Student: The target is a type II toxin-antitoxin system RelE/ParE family toxin from Sandaracinus: MLRAKLTPRARGELTRITEWWRAERPSAPELVLDELEAALATLTTAPHLGVAYPRARPGTRRFLLTQTRFHVDYAVRGGDLIVLSIWSSLRRHGPRLG

The starting nanobody, numbered sequentially, is: QVQLVESGGGSVQAGGSLRLSCAASGSTSSIRVFGWFRQAPGKEREGVAALYTKYGTTYYANSVKGRFTVSLDNAKNTVYLQMNSLKPEDTALYYCAALRLRLNGGGEADVSNYWGQGTQVTVSA

In silico complex, binder last:
Amino acid sequence: MLRAKLTPRARGELTRITEWWRAERPSAPELVLDELEAALATLTTAPHLGVAYPRARPGTRRFLLTQTRFHVDYAVRGGDLIVLSIWSSLRRHGPRLG
Amino acid sequence: QVQLVESGGGSVQAGGSLRLSCAASGSTSSIRVFGWFRQAPGKEREGVAALYTKYGTTYYANSVKGRFTVSLDNAKNTVYLQMNSLKPEDTALYYCAALRLRLNGGGEADVSNYWGQGTQVTVSA
């Protein structure tokens, strides 16, 4: 069973996303955080459910939060699942990861 | 504590269908995700499907998309896996899991998982 950790970049992104979501979606203000936590619970148990992202470094995967439409970019390093970035799927291009 | 009991496994010919059930009991209110996993002999356990309890979102492994459906009956605390168009490659011991995760302020997670004993699915050619 992997442990989930966020990089400093991903933590900053999550803070901005959750603040934005709470302001813009008052009927479901915690949805992004709730969906992320459910996704991480799933991925730490089944890390291959994300799509391999071959244009980044080997081992980088991408998982879509289907309700909020954010992507979670992550990699497995030893016993850890490392969240590298969280970003809106509505962007034309994803973040540069390597 | 959470207890999970799977049922509904059995033998079926390729192309057939089965419905697995997973009855959950105990302290289930904090469970974020119910998941189905499978393990064939000599292979690593793999994730098959997940259902996020709060909003009902589902996720599937690519190998089962379009064939398997996960659902939850909240009144019975029972998770189902409907398996259609079964293939010999689906032969495995199937496990239900209840998954909980909370992020802390330092970017790390507290994780708890509960597992059933498994139910066997055998698909003959």

Tutor: All structures and binding effects here are model predictions, so experiments might show something different.

Student: Does Y52L+Y55I+G107A weaken or strengthen the grip? In the binder's CDR2, Tyr52 rests on the target's Glu35, Ala38 and Ala39, while Tyr55 touches Leu31 and makes a backbone hydrogen bond to Gln67. In CDR3, Gly107 pairs backbones with target Leu6.

Tutor: It strengthens the predicted grip, making this the template for further substitutions. Leu52 touches only Ala38, Ile55 meets Glu35 and Gln67, and Ala107 keeps the pairing while reaching target Arg11. Added CDR3 packing may help, but no substitution can be credited alone.

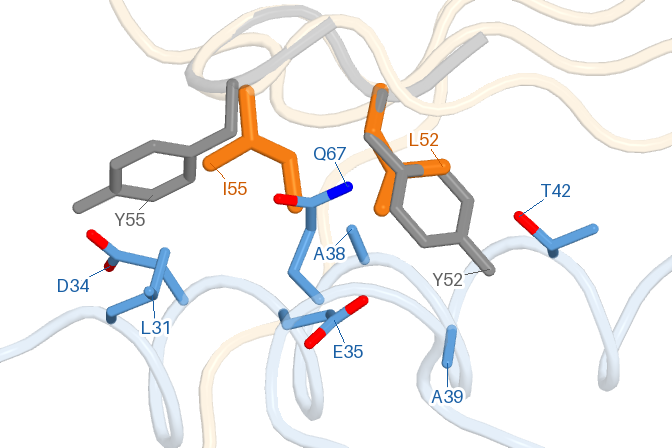
Y52L and Y55I near target Glu35, Ala38 and Gln67, with old side chains gray, new ones orange and target residues blue. These views use one predicted model apiece and draw its polar contacts as dashes; the text goes by what most predictions agree on, which may be fewer bonds.

Student: Could L52F+A107G cost some grip? Leu52 touches target Ala38, and Ala107 contacts Leu6 and Arg11.

Tutor: No, the modelled grip tightens, and this becomes the template. Phe52 spans target Glu35, Ala38, Ala39 and Phe63, while Gly107 keeps only the backbone pairing. The ring probably covers the small helical alanines more fully.

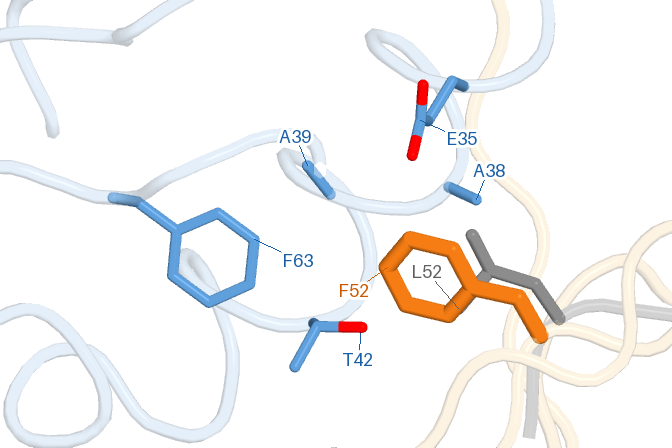
L52F beside target Glu35, Ala38, Ala39 and Phe63.

Student: How is binding affected by F52I+I55Y+G107N? Phe52 covers that patch, Ile55 meets target Glu35 and Gln67, and Gly107 pairs with Leu6.

Tutor: Very negatively, by prediction. Tyr55 gains a hydrogen bond to target Asp34, but Ile52 retains only Ala38 and Asn107 loses the pairing. Those losses may outweigh the gain.

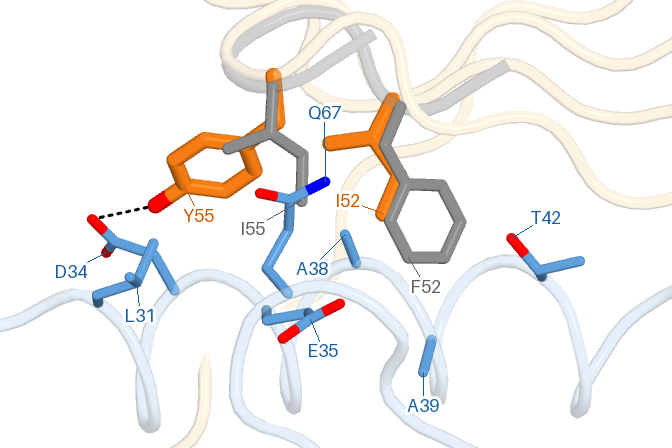
I55Y and F52I near target Leu31, Asp34, Ala38 and Gln67.

Student: Is G107F+E108D favourable or unfavourable? Gly107 bonds to target Leu6, and neighbouring Glu108 grazes Ala4 and Lys5.

Tutor: Strongly unfavourable in the model. Phe107 lies against target Leu6, Arg11 and Leu14 without the backbone bond, and Asp108 stays peripheral. Bulk may disturb the loop's fit against the strand.

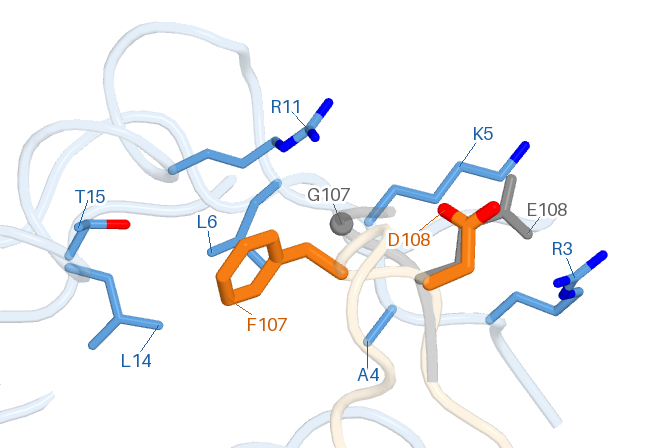
G107F and E108D beside target Lys5, Leu6, Arg11 and Leu14.

Student: Is R100S+E108D+A109V bad news? These CDR3 residues only brush the target: Arg100 at Ala41, Glu108 at Ala4 and Lys5, and Ala109 at Ala4.

Tutor: Yes, predicted binding suffers. Val109 settles on Ala4, Ser100 stays marginal and Asp108 has no lasting contact. Binder Gly107 loses its pairing and Phe52 loses target Phe63, which may explain the decline.

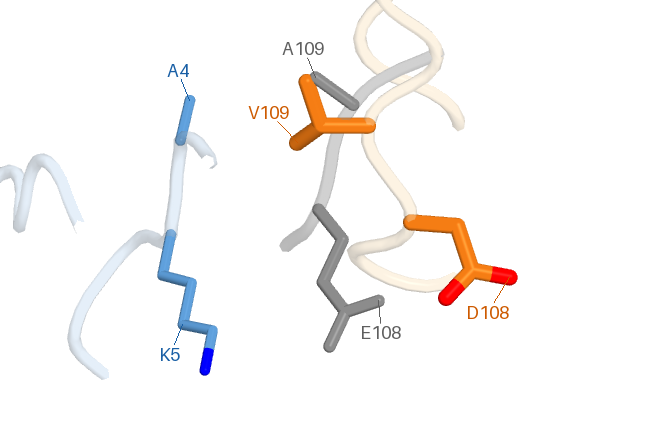
A109V and E108D beside target Ala4 and Lys5.

Student: Does L99Q+G106A hold on as well as the template? In CDR3, Leu99 sits on target Ala41 and Thr45, and Gly106 skims Arg11.

Tutor: No, it is expected to hold far less well. No reliable binding arrangement emerges, so contacts cannot explain it. Polar glutamine may suit that alanine surface poorly.

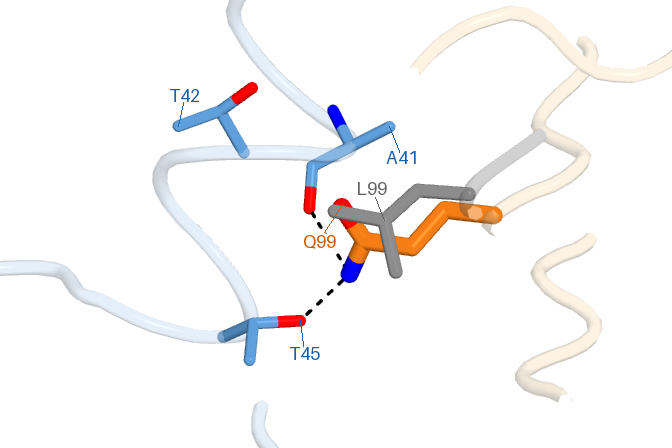
L99Q near target Ala41, Thr42 and Thr45.

Student: Does L99F+R102T weaken or strengthen the grip? Leu99 contacts target Ala41 and Thr45, while Arg102 hardly reaches Glu37.

Tutor: It greatly weakens the computed grip. Phe99 keeps Thr45 but loses Ala41, and Thr102 remains marginal. The ring may fit badly, though removing a positive charge near an acidic helix could also matter.

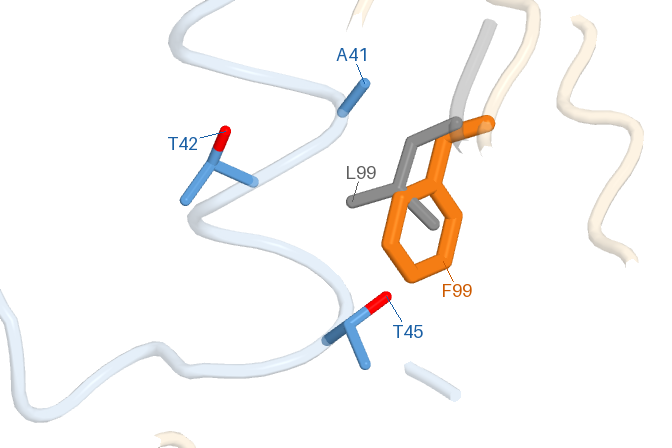
L99F near target Ala41, Thr42 and Thr45.

Student: Could Y59G+G107P cost some grip? Tyr59 in CDR2 lies against target Phe63 and Thr66 and hydrogen-bonds to the backbones of Leu64 and Thr66. Gly107 pairs with Leu6.

Tutor: Yes, the predicted grip loosens sharply. Pro107 keeps a backbone bond, but Gly59 makes no steady contact. Losing both ring and hydroxyl is a likely cause, although proline also restricts the loop.

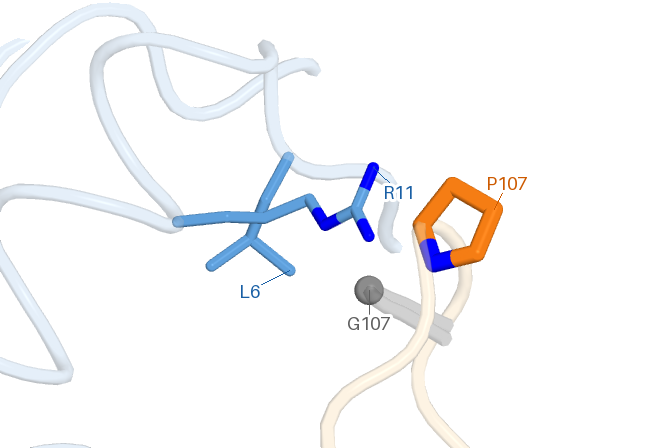
G107P beside target Leu6 and Arg11.

Student: How does F52I+G107F+N113D affect binding? Phe52 covers the target's alanine patch, Gly107 pairs with Leu6, and Asn113 in CDR3 grazes Met1 and Thr45.

Tutor: Very negatively in the model, which cannot place the binder with confidence. Ile52 and Phe107 each appeared in earlier poor candidates, but neither is isolated.

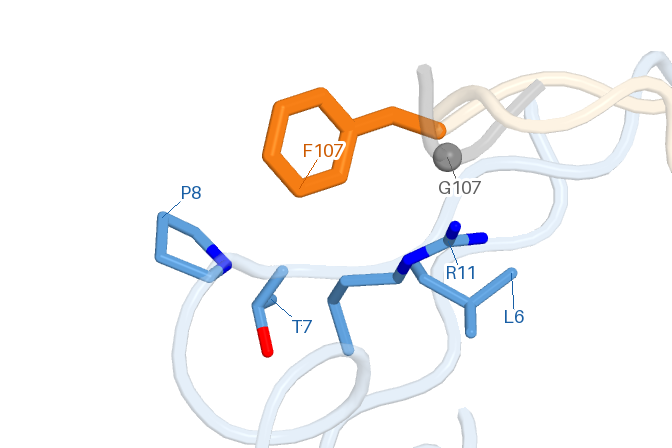
G107F near target Leu6, Pro8 and Arg11.

Student: Is L99V+G106A favourable or unfavourable? Leu99 rests on target Ala41 and Thr45, and Gly106 is just within reach of Arg11.

Tutor: The prediction is strongly unfavourable. Val99 keeps only Ala41, while Ala106 gains a backbone hydrogen bond to Arg11. These small shifts hardly explain the drop; leucine's shape or glycine's flexibility may matter.

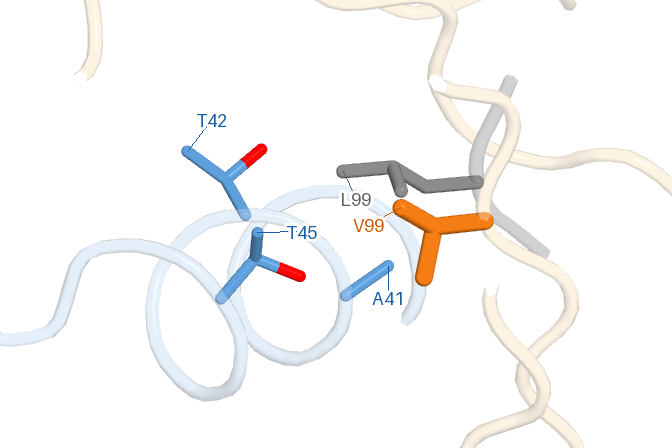
L99V near target Ala41, Thr42 and Thr45.

Student: Is R32F+T57Q bad news? Arg32 in CDR1 forms a salt bridge with target Asp34, and Thr57 in CDR2 touches Thr66.

Tutor: No, it looks neutral in the model, so the template stays. Phe32 lies on target Glu37 and Ala38, and Gln57 adds a hydrogen bond to Thr66. These may offset the lost salt bridge.

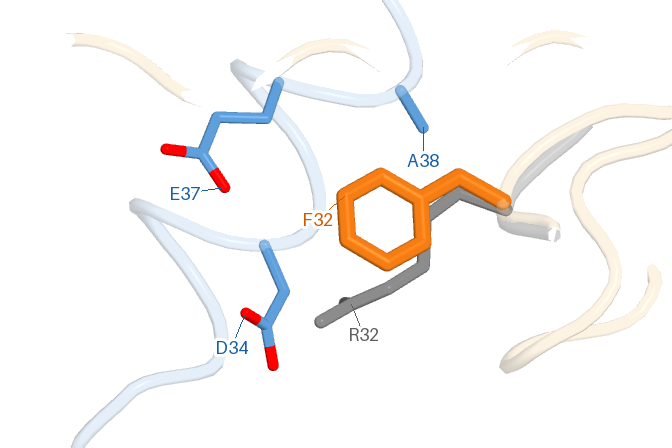
R32F beside target Asp34, Glu37 and Ala38.

Student: Does G107I+A109V+N113D hold on as well? Gly107 pairs with target Leu6, Ala109 brushes Ala4, and Asn113 skims Met1 and Thr45.

Tutor: No, its predicted hold is far poorer, with no dependable pose to inspect. Isoleucine and valine branch close to the backbone and might hinder the loop's fit.

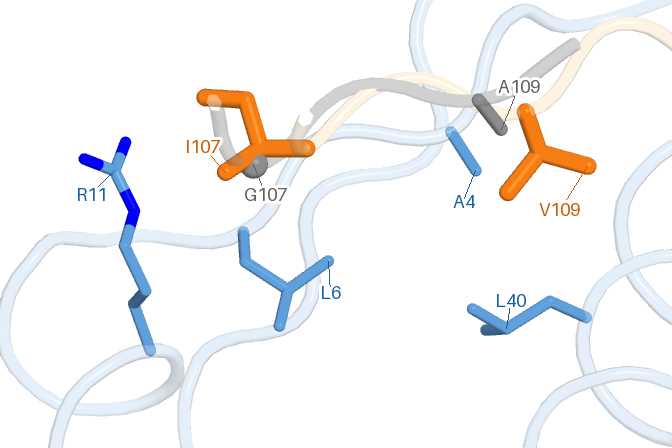
G107I and A109V near target Ala4, Leu6 and Arg11.

Student: Does V33L+L99F weaken or strengthen the grip? Val33 in CDR1 touches target Ala38, and Leu99 sits on Ala41 and Thr45.

Tutor: It weakens the modelled grip severely, and the binder's placement is uncertain. Two larger side chains might crowd the same helix face.

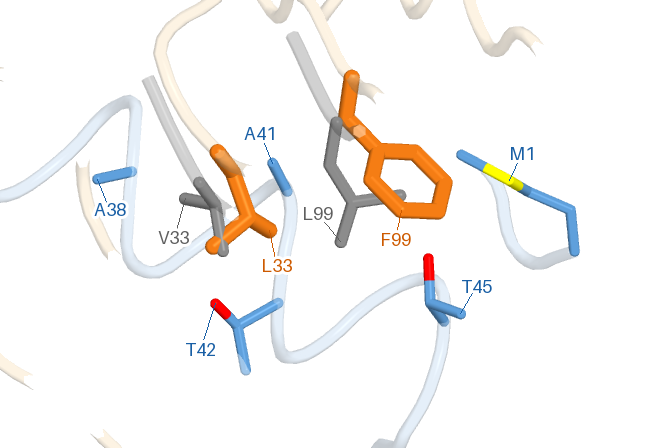
L99F and V33L near target Ala38, Ala41 and Thr45.

Student: Could F52Y+I55K+L101G cost some grip? Phe52 spans the target's alanines and Phe63, Ile55 meets Glu35 and Gln67, and Leu101 in CDR3 covers Glu37, Leu40 and Ala41.

Tutor: Yes, the expected grip loosens greatly. Tyr52 hydrogen-bonds to the Ala39 backbone but loses Phe63, Lys55 touches Leu31 and Gln67, and Gly101 scarcely meets the helix. Removing leucine's hydrophobic packing is a plausible main cause.

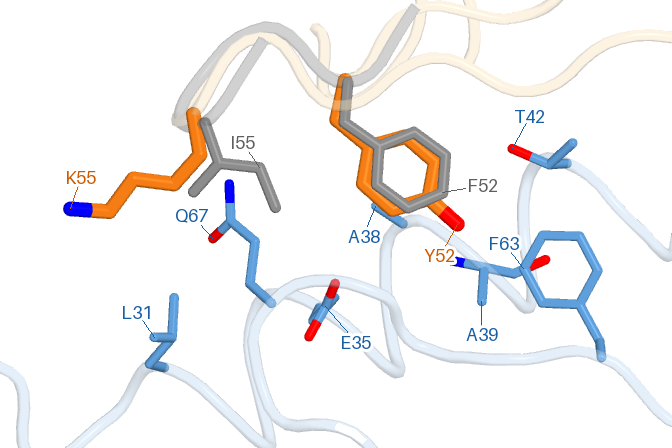
F52Y and I55K near target Leu31, Ala39, Phe63 and Gln67.

Student: How is binding affected by I55Y+R100N+L103I? Ile55 touches target Glu35 and Gln67, and Arg100 grazes Ala41. Leu103 in CDR3 contacts Leu36, Glu37 and Leu40, with a backbone hydrogen bond to Glu37.

Tutor: Positively, by prediction, so this becomes the template. Tyr55 touches Leu31 and Gln67, Asn100 stays marginal, and Ile103 keeps the same partners. The contacts don't clearly explain the gain; a closer hydrophobic fit is possible.

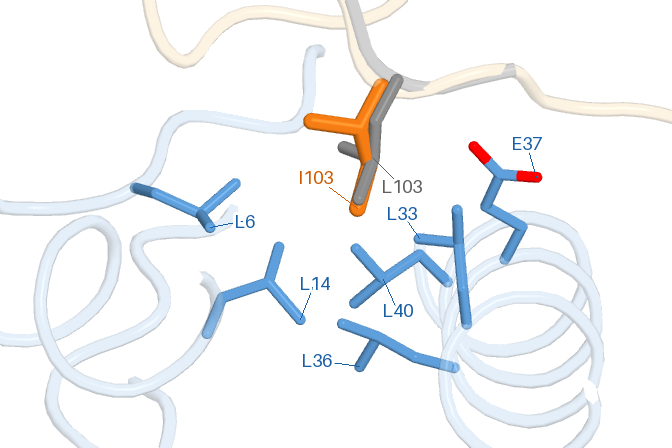
L103I beside target Leu36, Glu37 and Leu40.

Student: Is F52I+G107L+E108D favourable or unfavourable? Phe52 covers its usual patch, Gly107 pairs with target Leu6, and Glu108 now rests against Lys5.

Tutor: Strongly unfavourable, as computed. Leu107 keeps the pairing and adds packing on target Leu6, Pro8 and Arg11. However, Ile52 loses Ala39 and Phe63, and the shorter Asp108 hardly reaches Lys5. Those losses, or loop strain, may be responsible.

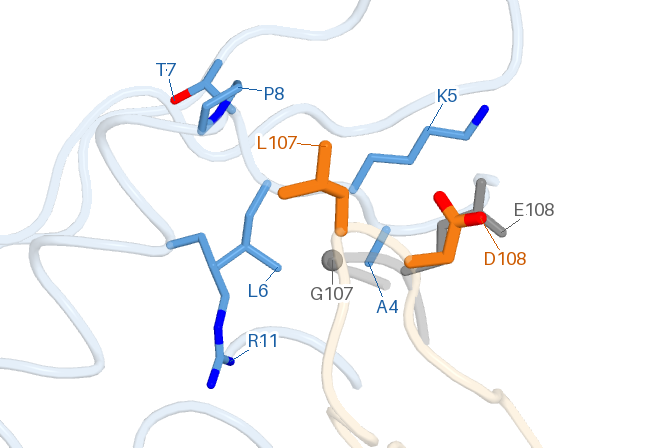
G107L and E108D beside target Lys5, Leu6, Pro8 and Arg11.

Student: Which candidate is best overall?

Tutor: The one from I55Y+R100N+L103I. It differs from the start by Y52F+R100N+L103I and is predicted to bind far better, with a confidently modelled interface: QVQLVESGGGSVQAGGSLRLSCAASGSTSSIRVFGWFRQAPGKEREGVAALFTKYGTTYYANSVKGRFTVSLDNAKNTVYLQMNSLKPEDTALYYCAALNLRINGGGEADVSNYWGQGTQVTVSA

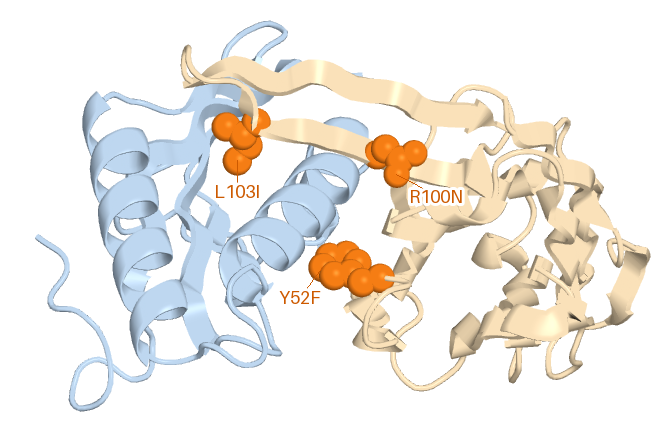
The final complex, with the target pale blue, the binder pale orange and side chains differing from the start as orange spheres.

Student: What does this target want from a binder?

Tutor: The predictions favor hydrophobic cover for its helix: binder Phe52 over Ala38 and Ala39, reaching Phe63, plus Val33, Leu99, Leu101 and isoleucine or leucine at 103. Binder Tyr59 supplies a ring and hydrogen bonds around target Phe63 to Thr66, while position 55 accepts tyrosine or isoleucine. Binder Arg32 and Lys54 complement the acidic Asp34, though the arginine appears replaceable.

They also favor glycine or alanine at binder position 107, pairing backbones with target Leu6, and Glu108 beside Lys5. They argue against larger residues at 107, replacing Leu99, isoleucine at 52, aspartate at 108, and stripping Tyr59 or Leu101 to glycine. Every candidate combines substitutions, so these preferences remain inferences.